# Designing a minibinder for a bacterial HNH nuclease domain-containing protein

Target, a bacterial HNH nuclease domain-containing protein: MTKSAALVALCALARPNAGACSWCASPLPKGRRMWCRDRCATAFWKNHWWSRARRAAKHRDKYACVRCGGGRPLEVNHIVACCGAHGTISCAHHLENLETLCVPCHLHHTASSETS

Starting minibinder: SLAEELARLVGEAFRLSPRKRRRALRFLREDFTPEQVRLAAEYARRVIRREGEEGFAKRIGRADTPEELMIFVYLVAEEAERRQ

Backbone model:
């Protein structure tokens, strides 16, 4: 089994077609096995590997809470939680499903959702 | 340390340059938990003992970067443990 098949099992957005980039689906250049360029590999792992995704979300959010602009301590929140599967590698870590919150805003967000 | 051992095992199996081994080691130290490194190292030792470096490399496949090799070792090790 190729690593492309294993990557598809982790993410429906992966493109495991033979000879195609696993991120953008473009044809692979000579000498490449999974990604047409290093930026595609970087994009894939920023959206699937938790430590990479968490850092990328903070960088995207300019290391500040997206609700109040406050600083440390910061947490990265999953907008839509997946039951049982916050493992190291998951589609739950897509950057569009992440937001950076300070601890008070994170607690307030959770409390507001439960009370409404 | 287990991270140094894993980087060495993978570096030998995939003939990584010293520079690429250092990148892999830094990645293991910064982006993996100690338990993830232990799981991957135990898997690597077990497969290399049974099937040699070539058998290990076949199971992992090839990657474009040394960081990806570390991720792939972890993924395959995790899959093997899950099927137990």
């Amino acid at each position: 089994m190729t690593k492309s098949a294993a990557l598809v099992a982790l993410c429906a957005l992966a493109r495991p077609n033979a000879g195609a980039c696993s991120w953008c689906a473009s044809p692979l250049p000579k000498g490449r096995r999974m990604w047409c360029r290093d930026r595609c590999a970087t994009a894939f792992w920023k959206n699937h590997w938790w430590s990479r995704a968490r850092r990328a979300a903070k960088h995207r959010d300019k290391y500040a809470c997206v609700r109040c602009g406050g600083g440390r301590p910061l947490e990265v929140n999953h907008i839509v939680a997946c039951c049982g599967a916050h493992g190291t590698i998951s589609c739950a870590h897509h950057l569009e499903n992440l937001e950076t919150l300070c601890v008070p805003c994170h607690l307030h967000h959770t409390a507001s959702s439960e009370t409404s | 340390s287990l991270a140094e051992e894993l980087a060495r095992l993978v570096g030998e199996a995939f003939r990584l340059s010293p520079r690429k081994r250092r990148r892999a080691l830094r990645f293991l130290r910064e982006d993996f938990t100690p338990e993830q490194v232990r799981l991957a190292a135990e898997y690597a030792r077990r497969v290399i003992r049974r099937e040699g470096e070539e058998g290990f490399a076949k199971r992992i496949g090839r990657a474009d970067t040394p960081e990806e090799l570390m991720i792939f070792v972890y993924l395959v090790a995790e899959e093997a443990e899950r099927r137990q």

Every structure here, and every gain or loss in binding, is a computed estimate rather than a measurement.

## Round 1: D64W

Problem: What does D64W, in the binder's loop before helix 5, do to binding?

Solution: Computed binding goes down. D64 lies against target R32 and W35, forming a salt bridge with R32 and a hydrogen bond to the backbone of R33. With tryptophan, the binder cannot be placed reliably, probably because the bulky, uncharged ring cannot replace those polar contacts.

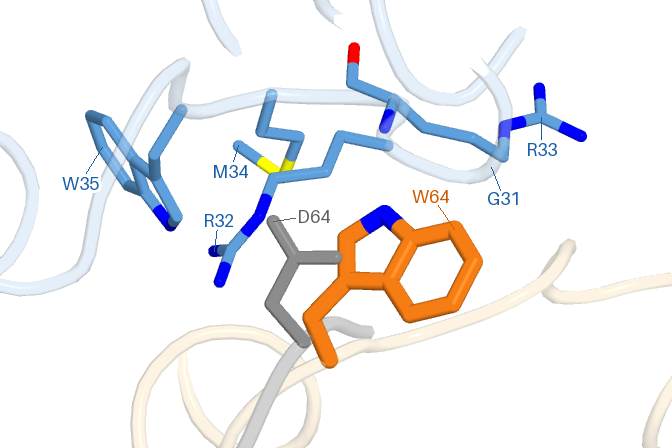
D64W beside target G31 to W35, with the old side chain in gray, the new one in orange and target residues in blue. The close-ups each come from a single predicted structure, whose polar contacts are dashed; the text goes by what most predictions agree on, which may be fewer bonds.

## Round 2: Y74H

Problem: How does Y74H, in binder helix 5, fare?

Solution: It ranks worse than the working design. Y74 only grazes target T88 and I89, yet the smaller, more polar histidine leaves the binding mode uncertain. Such faint contacts do not explain the loss.

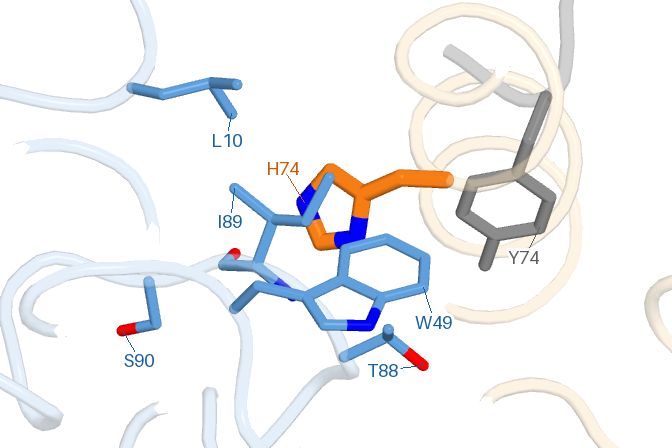
Y74H overlaid on the earlier pose, near target W49, T88 and I89.

## Round 3: D64Y

Problem: What follows from D64Y in the binder's loop?

Solution: The variant is expected to be a weaker binder, and no dependable pose emerges. Tyrosine can hydrogen-bond, but it lacks aspartate's charge for target R32, and its hydroxyl sits beyond a large ring, probably ill placed for the R33 backbone.

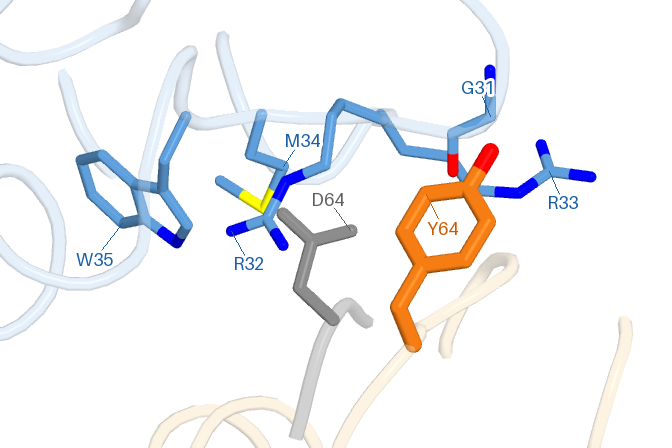
D64Y overlaid on the earlier pose, beside target G31 to W35.

## Round 4: E68I

Problem: What is the effect of E68I, early in binder helix 5?

Solution: It is predicted to be deleterious. E68 both rests against target W35 and hydrogen-bonds to it. Isoleucine offers a nonpolar surface but no hydrogen-bond acceptor, which may be why the complex no longer takes a clear shape.

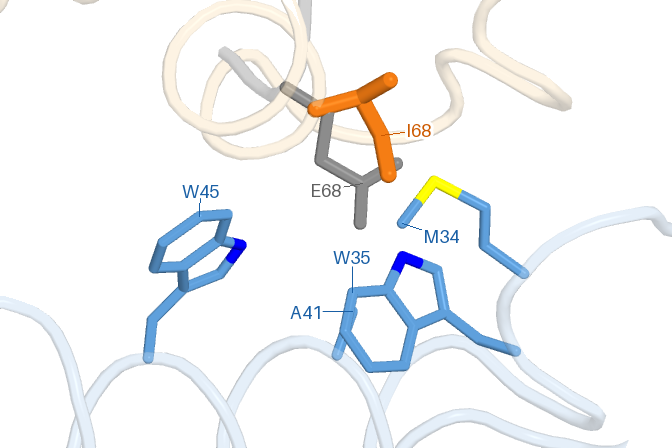
E68I with target M34, W35, A41 and W45.

## Round 5: D31Q

Problem: How does D31Q, in binder helix 2, compare with the working design?

Solution: It scores below it, with no trustworthy pose. D31 hydrogen-bonds to target S51 and forms salt bridges with R52 and R55. Glutamine is neutral and longer, so either charge or fit could be responsible.

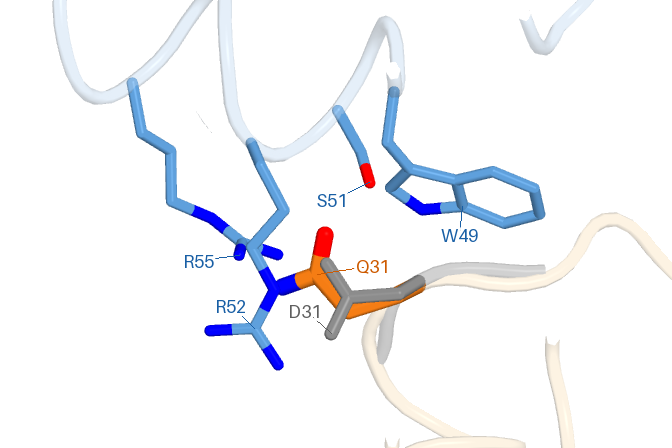
D31Q overlaid on the earlier pose, near target S51, R52 and R55.

## Round 6: D31E

Problem: What happens with D31E, which keeps the binder's charge?

Solution: Computed binding goes down, and the placement is again uncertain. Glutamate could in principle pair with target R52 and R55, but it is one methylene longer. Together with D31Q, this suggests that the site needs aspartate's short reach and that charge alone is insufficient.

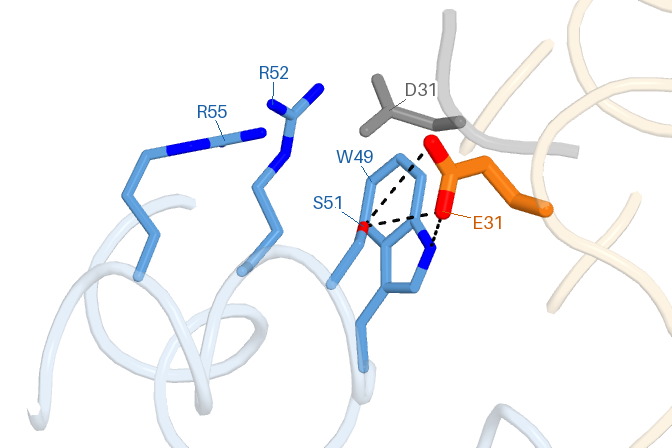
D31E with target W49, S51, R52 and R55.

## Round 7: E68L

Problem: How does the binder respond to E68L in helix 5?

Solution: It ranks worse and has no well-defined pose. Leucine suits a helix better than isoleucine does, but it also gives up the hydrogen bond to target W35. That shared loss is a plausible reason for both results.

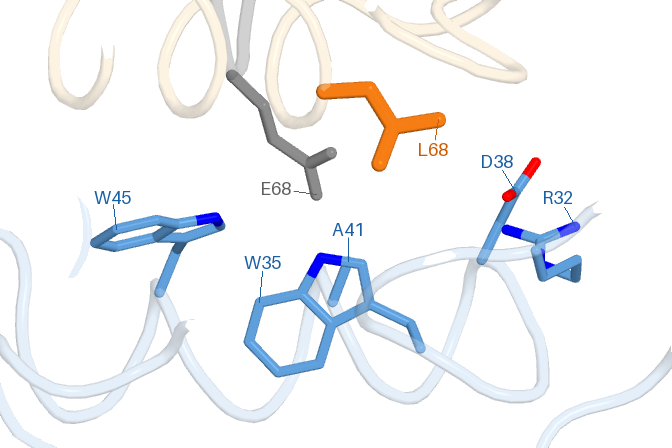
E68L with target R32, W35, D38, A41 and W45.

## Round 8: E78Q

Problem: What does E78Q, further along binder helix 5, do?

Solution: Computed binding goes up. Neither side chain makes a lasting contact with the target, so contacts do not explain the gain. Removing a negative charge may act indirectly, within the binder. E78Q joins the working design.

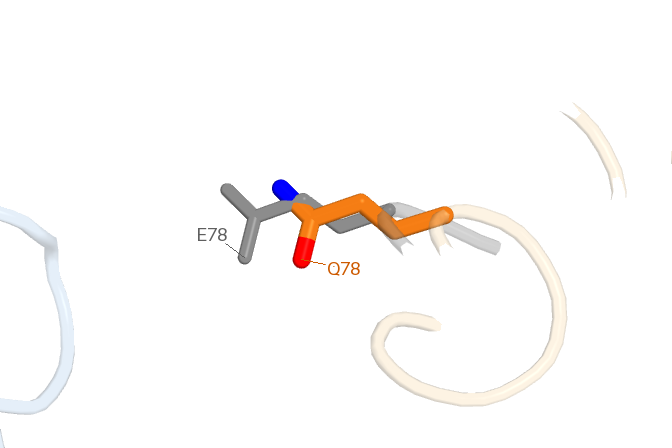
E78Q, with no target residue close enough to draw.

## Round 9: R82A

Problem: What comes of R82A, near the binder's C-terminus?

Solution: The variant is expected to be a much stronger binder. Position 82 has no steady target contact before or after, but binder F72 now nestles against target S4. Helix-friendly alanine may help helix 5 settle, or losing a positive charge may suit this arginine-rich target. R82A is carried forward alongside E78Q.

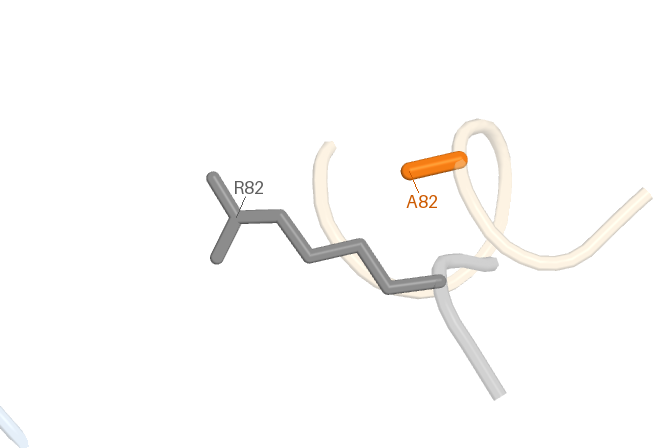
R82A, with no target residue close enough to draw.

## Round 10: T65L

Problem: How does T65L, in the binder's loop before helix 5, turn out?

Solution: It scores below the working design. T65 touches target D38. Leucine keeps that contact and reaches A41, while binder F72 gains contact with target W45. The added packing does not explain the decline, though a wholly nonpolar group may be a poor neighbor for charged D38.

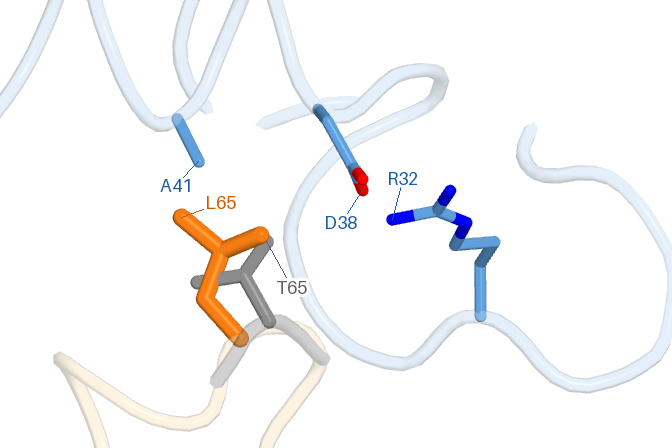
T65L with target R32, D38 and A41.

## Round 11: R49E

Problem: What does the charge reversal R49E do in binder helix 3?

Solution: It is predicted to be strongly deleterious. Neither residue engages the target consistently, so the interface offers no explanation. The reversal may upset charge pairing within the binder.

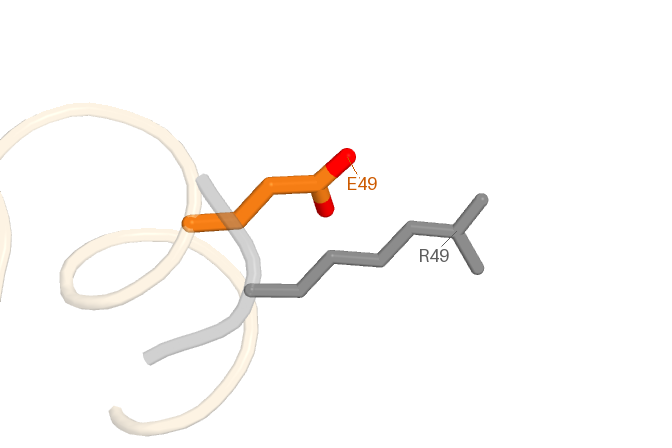
R49E, with no target residue close enough to draw.

## Round 12: Y74I

Problem: Where does Y74I, in binder helix 5, rank?

Solution: It ranks far worse. In the working design, Y74 now leans on target W49, and with isoleucine no reliable arrangement is found. Since histidine also lowered predicted binding, tyrosine's particular size and shape may matter more than simply being aromatic or hydrophobic.

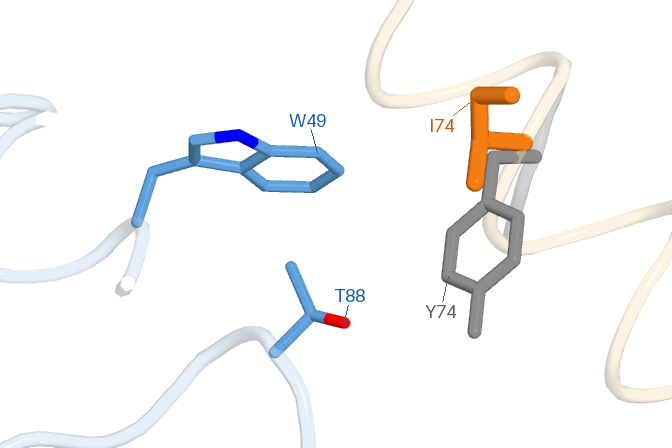
Y74I overlaid on the earlier pose, near target W49 and T88.

## Round 13: A7V

Problem: What is the result of A7V in binder helix 1?

Solution: Computed binding goes down sharply. Neither residue has a stable target contact, yet the pose shifts. Binder F27 loses its packing on target W49, and backbone hydrogen bonds from binder E30 to target R55 and from binder D31 to W49 disappear.

Binder E30 and D64 gain salt bridges to target R52 and R32, respectively, and D31 packs against W49, but these do not compensate. Valine's branched side chain may disturb the binder's own packing.

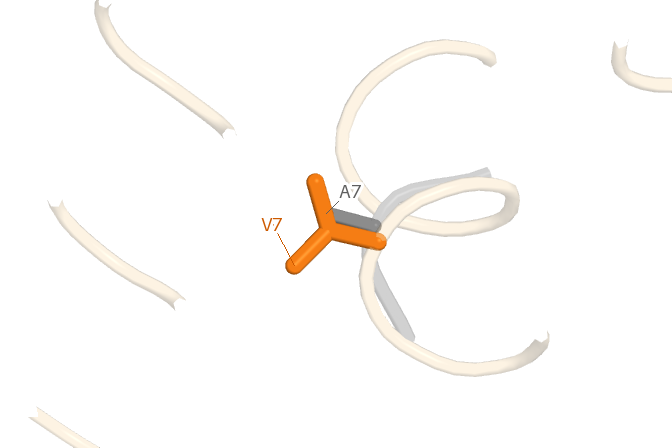
A7V with the old binder overlaid on the new pose and no target residue close enough to draw.

## Round 14: F32E

Problem: How does F32E, in the loop after binder helix 2, affect the design?

Solution: It is expected to make a weaker binder. F32 sits against target W49, whereas glutamate merely brushes R54. Neighboring D31 loses its salt bridge to target R55 and its packing on S51, and trades its backbone hydrogen bond with W49 for another hydrogen bond to that residue. Binder E30 gains a salt bridge to target R52. The phenyl ring probably both covers W49 and helps position D31.

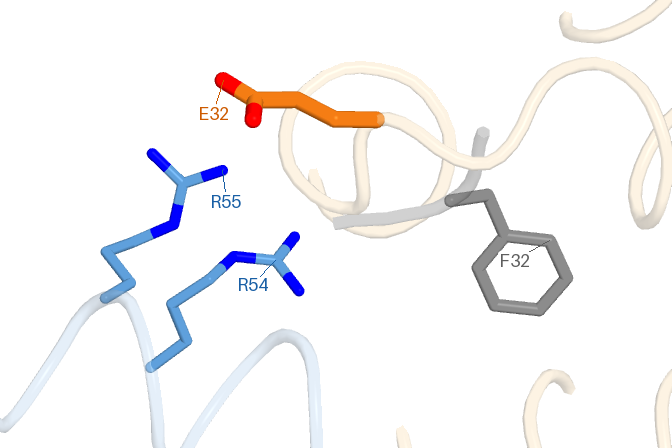
F32E with the old binder overlaid on the new pose, near target R54 and R55.

## Round 15: D64E

Problem: What happens when D64E lengthens this acidic side chain in the binder's loop?

Solution: The variant scores far below the working design. There, D64 tucks against target R32, R33 and W35 and hydrogen-bonds to the backbone of R33, M34 and W35. Glutamate gains a salt bridge to R32 and keeps the R33 bond, but loses the M34 and W35 bonds and the W35 packing.

Elsewhere, binder R23, E30 and F72 lose their contacts with target D38, R55 and S4, respectively. As with tryptophan and tyrosine, the likely problem is a side chain too large for this loop.

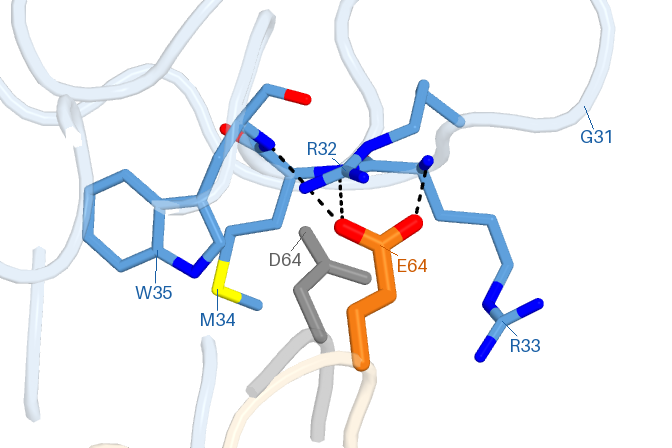
D64E beside target G31 to W35.

## Round 16: F27R

Problem: What effect does F27R have in binder helix 2?

Solution: It is predicted to be highly deleterious. F27 lies against target W49 and R52. Arginine loses that packing and brings a positive charge close to R52, which probably repels it. Binder D31 trades its hydrogen bond and packing with target S51 for a backbone hydrogen bond, and binder F72 leaves target S4.

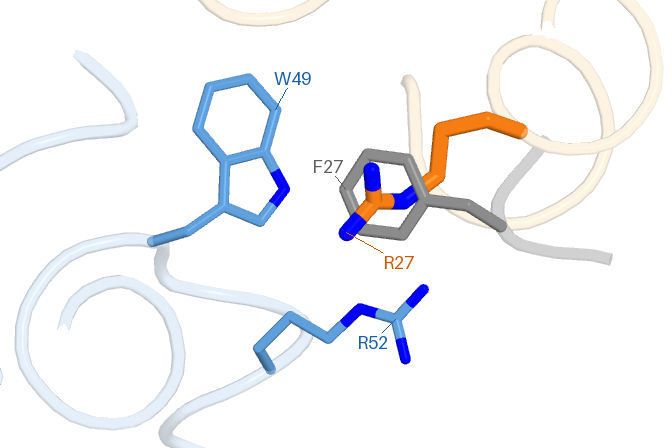
F27R with target W49 and R52.

## Round 17: E30A

Problem: How does E30A, in binder helix 2, perform?

Solution: It ranks much worse. The hydrogen bond to target R55 uses the binder's backbone and survives, but binder F27 loses contact with target W49, and F72 with S4. The local contact does not explain the drop. Glutamate may contribute longer-range attraction to the nearby target arginines.

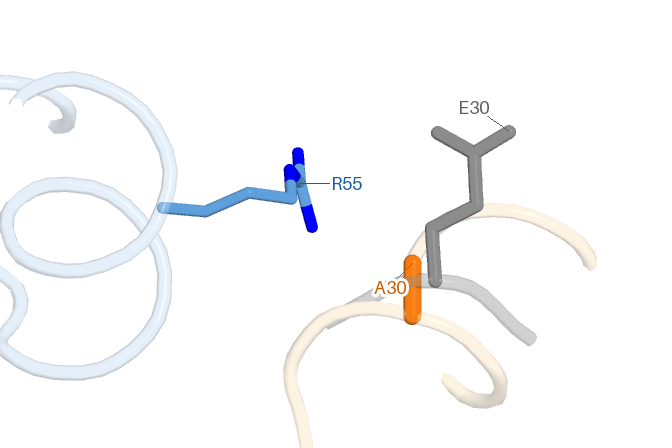
E30A beside target R55.

## The best design and what the target favors

The best design carries E78Q and R82A. It ranks far better than the start, and its interface is predicted with confidence.

Final sequence: SLAEELARLVGEAFRLSPRKRRRALRFLREDFTPEQVRLAAEYARRVIRREGEEGFAKRIGRADTPEELMIFVYLVAQEAEARQ

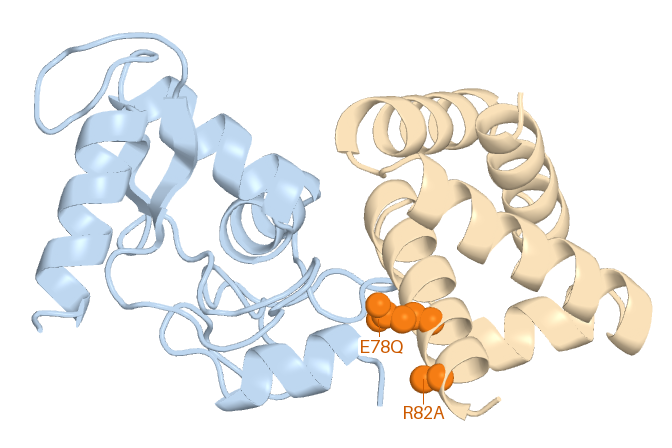
The final complex, with the target in pale blue, the binder in pale orange and the side chains changed from the start as orange spheres.

The predictions favor short acidic side chains at binder positions 31 and 64. D31 engages target S51, R52 and R55, while D64 bonds to the target backbone from R33 to W35. Even glutamate is disfavored at both sites.

They also favor the aromatic rings of binder F27, F32 and Y74 around target W49, and a hydrogen-bond acceptor at binder 68, where glutamate bonds to target S4 and W35. E30 and T65 are preferred over the nonpolar replacements tried. In supporting contacts, untested by substitution, binder I71 meets target W45 and W49, F72 meets S4, L75 meets I89, R23 pairs with D38, and Q36 bonds to T88.

Away from the contact surface, the predictions favor neutral Q78 and A82 while retaining A7 and R49. They argue against enlarging the aspartates, replacing the rings around target W49, or putting a positive charge at binder 27, beside target R52. They also give little reason to chase a new salt bridge or extra packing for its own sake, since several variants gain such contacts and still rank worse.